Researcher: The target is alpha-ribazole phosphatase from Dyadobacter.

Target sequence: MEVYLIRHTTPLLSPGLIYGRTDVPLADTFQEECKAVLAGLPADFDIVYSSPATRCVALAELITDNYMIEHRLQEFDFGEWEGKTWDTVDQAQLHIWMDDFVNVTVPGGESMKLMFARLQEFWAEVRELSHKRVIIVSHAGVIRQILAMIRHIPLNQIFDIQVNYGQTIVELVTESDCD

Starting antibody Fv, with heavy (HC) and light (LC) chains each numbered sequentially: VH: QVQLVQSGAEVKKPGSSVKVSCKASGYFFLLFDIHWVRQAPGQGLEWIGYIDLIMDAQEYNQKFKDKATITADESTNTAYMELSSLRSEDTAVYYCARFTIKSSYWGQGTLVTVSS VL: DIQMTQSPSTLSASVGDRVTITCSASSSVSGLHWYQQKPGKAPKLLIYTSSKLASGVPARFSGSGSGTEFTLTISSLQPDDFATYYCHQFFNPPLTFGQGTKVEVK

Computed backbone of the complex, before any changes:
Amino acid sequence: MEVYLIRHTTPLLSPGLIYGRTDVPLADTFQEECKAVLAGLPADFDIVYSSPATRCVALAELITDNYMIEHRLQEFDFGEWEGKTWDTVDQAQLHIWMDDFVNVTVPGGESMKLMFARLQEFWAEVRELSHKRVIIVSHAGVIRQILAMIRHIPLNQIFDIQVNYGQTIVELVTESDCD
Amino acid sequence: QVQLVQSGAEVKKPGSSVKVSCKASGYFFLLFDIHWVRQAPGQGLEWIGYIDLIMDAQEYNQKFKDKATITADESTNTAYMELSSLRSEDTAVYYCARFTIKSSYWGQGTLVTVSS
Amino acid sequence: DIQMTQSPSTLSASVGDRVTITCSASSSVSGLHWYQQKPGKAPKLLIYTSSKLASGVPARFSGSGSGTEFTLTISSLQPDDFATYYCHQFFNPPLTFGQGTKVEVK
């Protein structure tokens, strides 16, 4: 099974803004970035999944009229930190999270471990399909964790995986690539 | 204490490249984006671009998108900017900076001189 | 791209003068930062988010404005205030600076 992991295009926001579940607008480069993404896709594919985020749906609509919304593909939930910056969140809570971001839950949000669990459920379902080519339109955090499953990378190293705006990462997934 | 320490001055010939480093200390390097700003002699400040490791973002001023490449290495807490195809008008002081809404932290600047 | 235009480009003033520098944005911005720079040194943040004083900045500095028009005011110019001043929008990439205003001895 060929899996095409696509990150949404560049958003329009100030640097350092914390966002995940918050819906954010897209930069004026959207049409140009989408042309590049579409040029790299295969002519045939069996299914397209998209995060419900507007920034992902906008791209998925250009790929096909028949994409599936998958809520488990939503970005990390930063909870009470959404819309703040790293210098404006509670610094004591930030230190606790930075010491163990895999297990520590952001206030009102999730932990990386909880996010991994919802993505494992989705990924297990996708792997049971007999599809040849699967397209997933989502976010950097989601794609990092799916790549960590495929490549057997521990979650405490998740930020070592680079996923650029509008990037497509292609993985060949076999039955031996079990979590 | 937040500190950004840049690599030393460089003298380069036209057509070559240069890689300026910016070593960060005193904060969680992973959390904060690093920006690059240049100042040509006697001129104002120009924003080049930034890198954000958590959100895995890079954005460039359109003027510099084919000139500058910004990278970072979390294992050494160091950001880099490479300038390619150097010309005399690229002669400037190059700053790395950590910008926040309430504060800014700047490296000491790196003079890049392009001359034959 | 949001262009930031400062006025004046150069300003001659004496110690004790009230100094006013303006910055116009080509489209609305959420807020504006003001920097001071002295020769051979990195810029120093004076005002953040249009009107708030940065830590350690003297009360003679003030900022005002919203939307597209912003002002930096020095109520009584001191010898340490002869420098170049930049406005900077930090909210919409590219994060553009004004061209600078040099405040020099009259």

Modeller: All the structures and outcomes here are computed predictions, and none has been measured experimentally.

Researcher: Is HC T100->D deleterious to binding of the target?

Modeller: Yes, it is predicted to be severely deleterious. HC T100, in CDR-H3, rests against target D87 and hydrogen-bonds to it. Aspartate replaces a hydroxyl that can donate that bond with a carboxylate that cannot, which may be costly in these surroundings. The variant cannot be placed reliably on the target, so its contacts are unknown. The starting design remains our template, the best design so far.

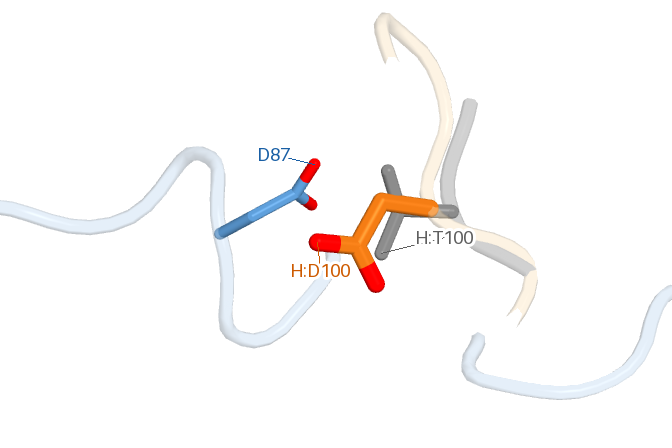
HC T100->D, laid onto the earlier design's pose beside target D87, with the old side chain gray, the new one orange and target residues blue. Dashes in these pictures mark polar contacts in a single prediction; a bond that most other predictions lack is treated as absent in the text.

Researcher: Does LC F90->H cost us anything in binding to the target?

Modeller: Yes, a great deal of predicted binding is lost. LC F90, in CDR-L3, only grazes target S14 and P15, yet the histidine variant has no dependable binding pose. So light a contact does not explain the loss. Perhaps the hydrophobic ring supports the loop in a way that a smaller, polar ring cannot. We keep phenylalanine.

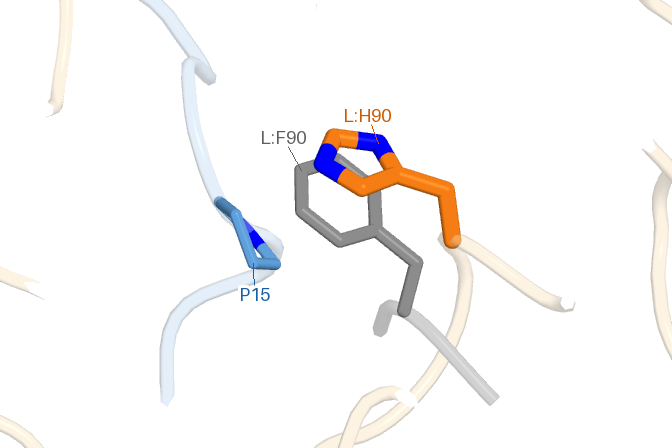
LC F90->H beside target P15.

Researcher: Does HC I54->F/LC F91->L leave the binder's affinity intact?

Modeller: Predicted affinity actually increases. HC I54, in CDR-H2, lies against target W86 and F159, with a backbone hydrogen bond to target R144. Phenylalanine keeps all of this and also reaches target F78 and W97, although HC M55 gives up its own contact with F78. An aromatic ring plausibly fills this aromatic pocket better than a branched aliphatic side chain.

In CDR-L3, LC L91 loses the ring's contact with target S14, but keeps the backbone pairing and adds hydrogen bonding to that serine. LC N92 also comes to rest on target L12. The substitutions arrive together, so neither can take the credit alone. Both enter the template.

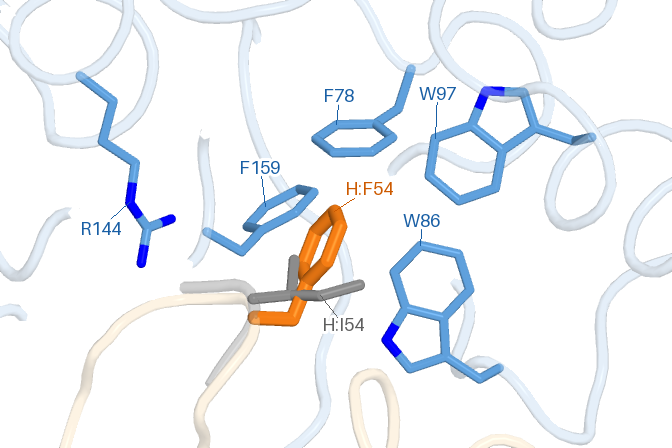
HC I54->F among target F78, W86, W97, R144 and F159.

Researcher: Would HC F28->L make the binder better?

Modeller: Probably not; it looks far worse. HC F28, in CDR-H1, lies across L94, H95 and M98 on a target helix. Leucine is hydrophobic too, but it lacks the broad, flat face that may be needed to cover this patch. The variant's placement is too uncertain to show what leucine touches. HC F28 stays.

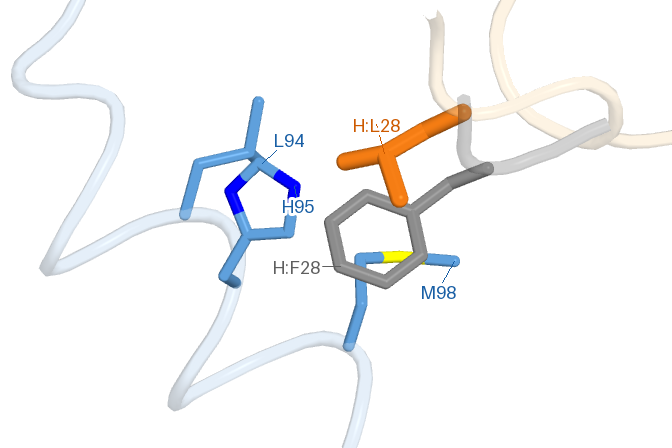
HC F28->L beside target L94, H95 and M98.

Researcher: Is HC I101->R deleterious to binding?

Modeller: No, it is predicted to be advantageous. HC I101, in CDR-H3, touches target T85, and arginine does the same, so the contacts do not account for the gain. A positive, polar side chain may suit this target loop, which carries threonines and the acidic D87, though no salt bridge appears. HC R101 joins the template.

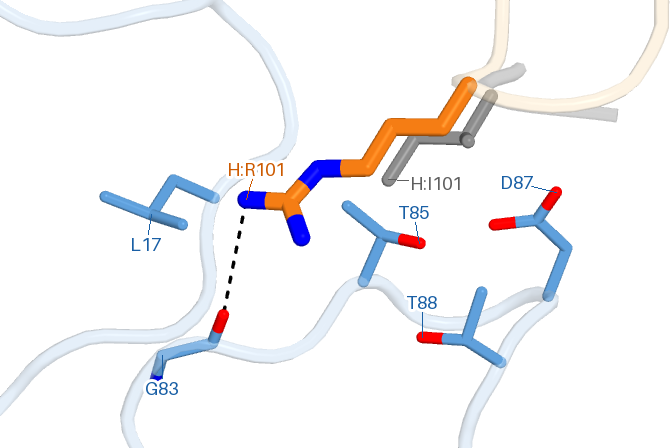
HC I101->R near target L17, G83, T85, D87 and T88.

Researcher: Does LC L95->R cost us anything?

Modeller: Yes, binding is predicted to weaken. LC L95, in CDR-L3, sits against target P15. Arginine keeps that contact and adds a hydrogen bond to the backbone of target L13, but LC L91 loses its hydrogen bonds to target S14. Framework residue HC E74 also ends up near the like-charged target D160. The long, charged side chain may gain its bond by disturbing a more useful backbone pairing. We retain leucine.

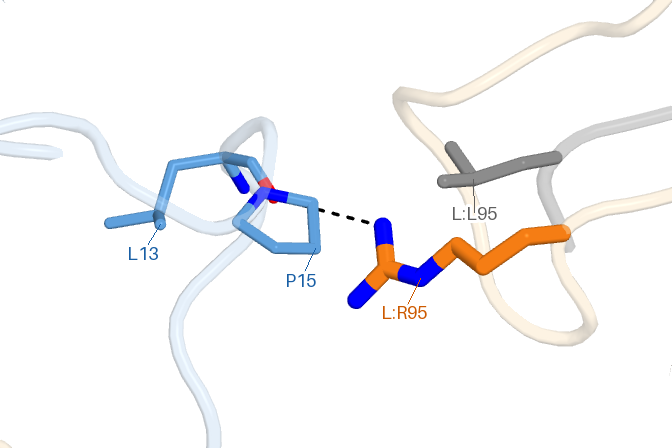
LC L95->R beside target L13 and P15.

Researcher: Does HC D56->E leave affinity intact?

Modeller: No, predicted affinity drops. HC D56, in CDR-H2, forms a salt bridge with target R144, a backbone hydrogen bond to target R7 and a hydrogen bond to the backbone of target V163. It also nestles against target Q162 and V163. Glutamate preserves the salt bridge, the R7 bond and the packing, but loses the bond to V163. Its extra methylene probably carries the carboxylate too far to serve both partners. The template keeps aspartate.

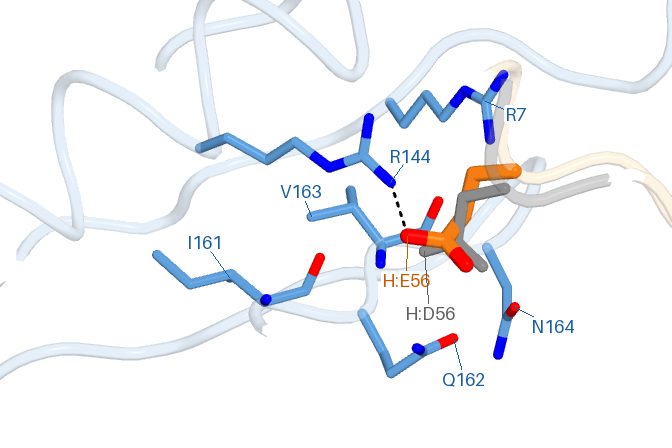
HC D56->E among target R7, R144, I161, Q162, V163 and N164.

Researcher: Would HC L31->M improve the binder?

Modeller: Probably not; the prediction is much worse. HC L31, in CDR-H1, fits against target W86, L94 and M98, with a backbone hydrogen bond to W86. Methionine keeps the bond and the W86 and M98 contacts, but trades target L94 for W97. HC E74 again lies near target D160. Branched leucine may fill this hollow more snugly than a flexible, unbranched chain, although these modest shifts hardly explain so large a drop. Leucine stays.

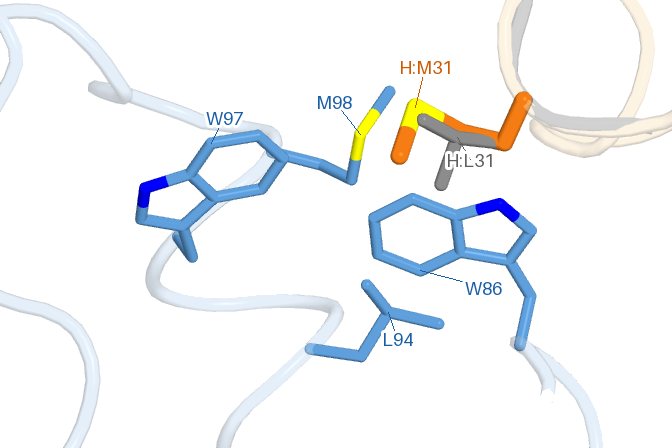
HC L31->M among target W86, L94, W97 and M98.

Researcher: Is HC Y50->L harmful to binding?

Modeller: Yes, it is expected to be harmful. HC Y50, in CDR-H2, lies against target P15, and so does leucine, leaving no lost partner to explain the result. Aromatic rings often stack well on proline, so leucine may simply make a poorer version of the same contact. We keep tyrosine.

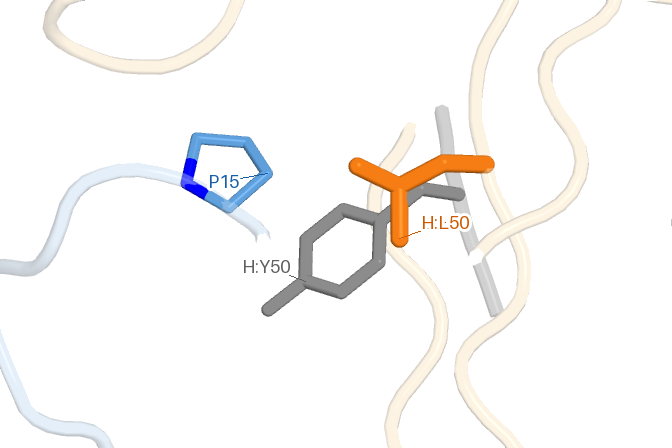
HC Y50->L beside target P15.

Researcher: Does HC T100->K cost us any binding?

Modeller: Yes, the predicted loss is large. Threonine touches and hydrogen-bonds to target D87. Lysine could in principle form a salt bridge there, but the variant finds no trustworthy pose. An opposite charge is evidently not enough, and the long side chain may not fit. The template is unchanged.

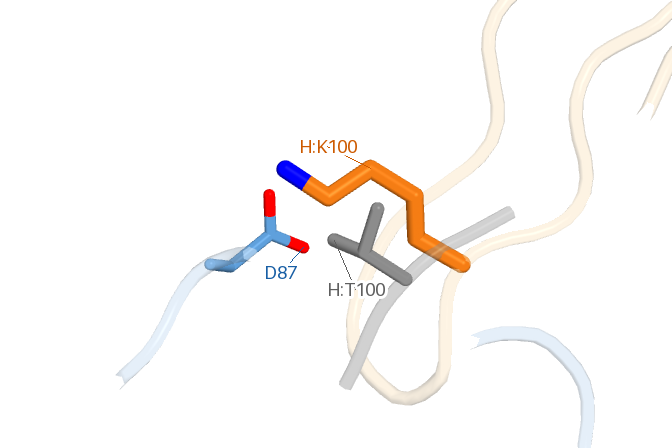
HC T100->K beside target D87.

Researcher: Is affinity intact after HC E59->R?

Modeller: No, computed affinity falls. In CDR-H2, glutamate and arginine both touch target T10. The differences appear in CDR-L3, where LC F90 settles against target P15 and LC L91 loses part of its hydrogen bonding to target S14. The charge reversal may unsettle that neighbouring loop, but the link is indirect. HC E59 stays.

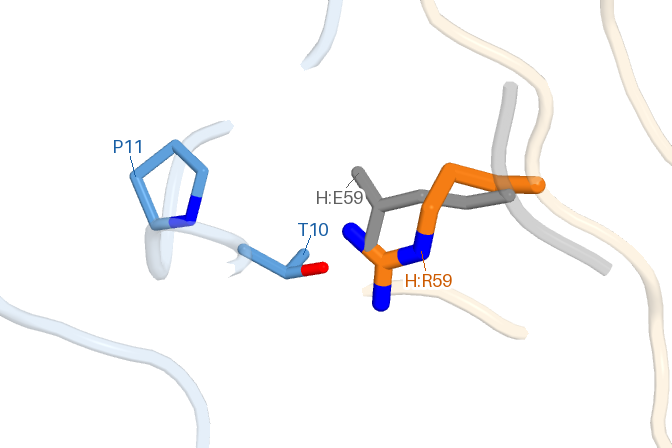
HC E59->R beside target T10 and P11.

Researcher: Would LC P93->V make the binder better?

Modeller: Probably not; it looks about the same. Proline and valine at this CDR-L3 position both rest on target P15. LC N92 loses its contact with target L12 and HC E74 approaches target D160, with little net effect. Another small nonpolar side chain seems adequate here, but with no gain the template keeps proline.

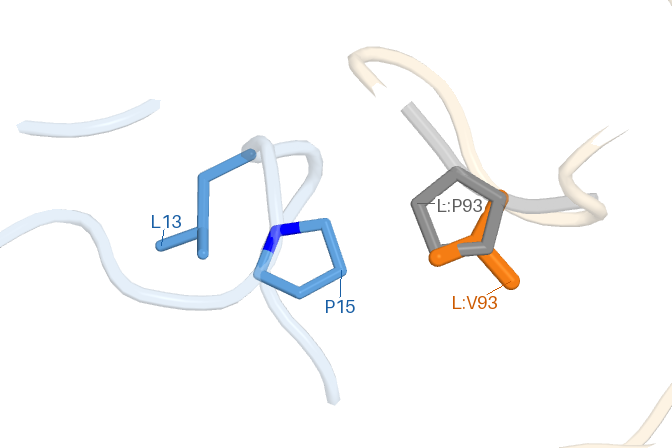
LC P93->V beside target L13 and P15.

Researcher: Is HC A57->Y deleterious to binding?

Modeller: Yes, the predictions make it deleterious. HC A57, in CDR-H2, touches target Y165. Tyrosine also reaches target T10, and HC D33 gains a hydrogen bond to the backbone of target G16. However, backbone hydrogen bonds disappear between HC L53 and target R144, HC D56 and target R7, and LC L91 and target S14. HC E74 also nears target D160. The bulky ring probably nudges the loops off their anchors, so we keep alanine.

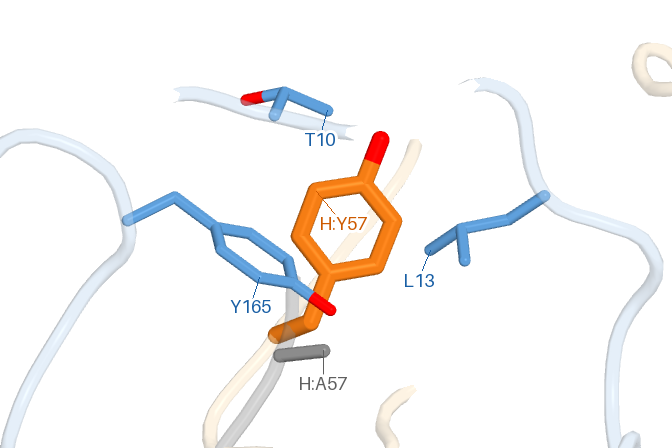
HC A57->Y among target T10, L13 and Y165.

Researcher: On the current template, does HC T100->D cost us anything?

Modeller: No, this time it gains predicted binding. Aspartate still touches target D87, but loses threonine's hydrogen bond and brings like charges together. Meanwhile, HC R101 gains a backbone hydrogen bond to D87 and now rests on target T88, and HC D33 bonds to the backbone of target G16. HC F28 loses target L94, and HC E74 sits near target D160.

Since the first step, the template has acquired HC I54->F/HC I101->R/LC F91->L. The adjacent arginine may offset the acid's charge and let the loop settle differently, though no step isolates that effect. A substitution's value can reverse with its surroundings, and HC D100 enters the template.

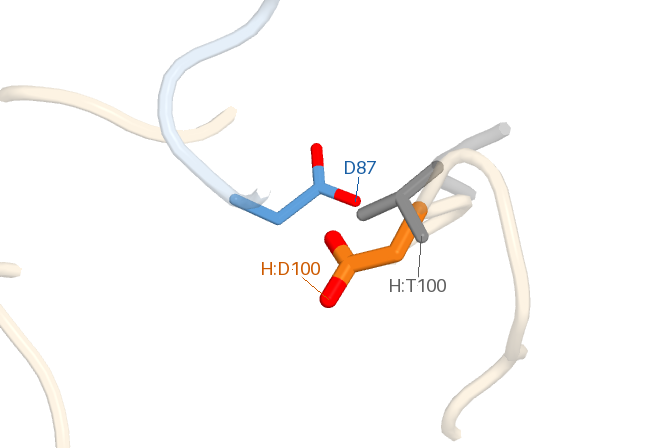
HC T100->D beside target D87.

Researcher: Does HC F28->M/HC R101->E leave affinity intact?

Modeller: No, modelled affinity drops. HC M28 keeps the contacts with target H95 and M98 and adds L94. HC E101 keeps both the backbone bond to target D87 and the contact with target T88. No partner is lost, so the contacts do not explain the drop. Removing the ring may matter, as the leucine variant suggests, and so may crowding another acid beside HC D100 and target D87. This step cannot separate the effects, and neither substitution is kept.

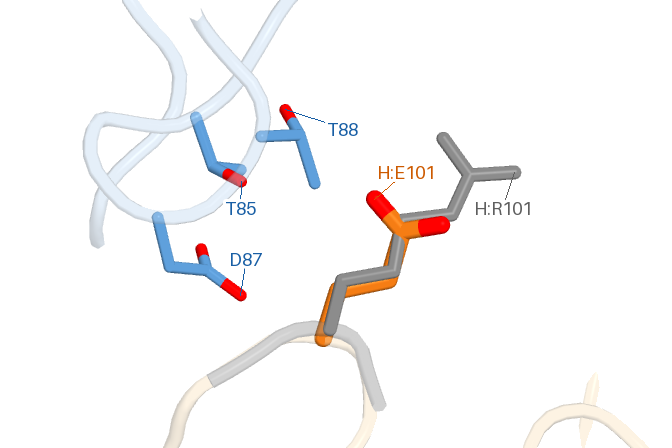
HC R101->E beside target T85, D87 and T88.

Researcher: Which design is best overall?

Modeller: The one carrying HC I54->F/HC T100->D/HC I101->R/LC F91->L. It is predicted to bind far better than the starting design, with a confidently modelled interface.

Its sequence is: VH: QVQLVQSGAEVKKPGSSVKVSCKASGYFFLLFDIHWVRQAPGQGLEWIGYIDLFMDAQEYNQKFKDKATITADESTNTAYMELSSLRSEDTAVYYCARFDRKSSYWGQGTLVTVSS VL: DIQMTQSPSTLSASVGDRVTITCSASSSVSGLHWYQQKPGKAPKLLIYTSSKLASGVPARFSGSGSGTEFTLTISSLQPDDFATYYCHQFLNPPLTFGQGTKVEVK

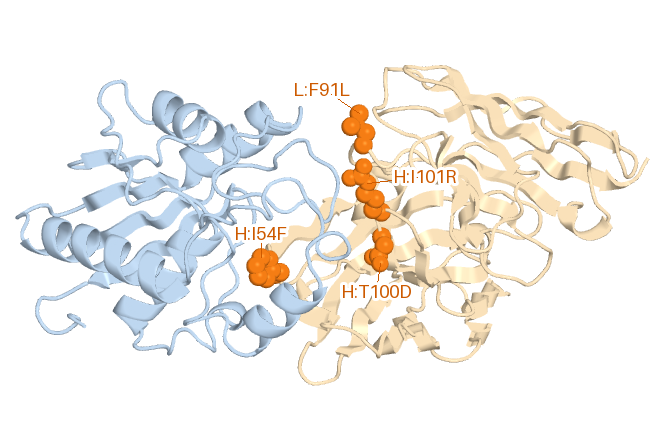
The whole final complex, with the target pale blue, the binder pale orange and side chains that differ from the start shown as orange spheres.

Researcher: What does this target want from a binder?

Modeller: The predictions favor well-fitted hydrophobic side chains on the target's aromatic pocket and adjoining helix. That means a ring at HC 28 over target H95 and M98, and leucine at HC 31 against target W86, L94 and M98. Phenylalanine at HC 54 fills the pocket of target F78, W86, W97 and F159, though its gain is seen only together with LC L91.

Near target R7, R144 and V163, they favor the short acid HC D56, with a small neighbour at HC 57. Around target S14 and P15, they favor aromatics at HC 50 and LC 90, leucine at LC 95 and an undisturbed backbone pairing at LC 91, while LC 93 accepts proline or valine. Beside target D87, they favor arginine at HC 101, with aspartate at HC 100 helping only in the design that already carries that arginine and the other kept substitutions.

They argue against removing those aromatic rings, lengthening HC D56, or placing long positive side chains at HC 59, HC 100 or LC 95. They also disfavor extra bulk that gains a contact at the expense of backbone hydrogen bonds.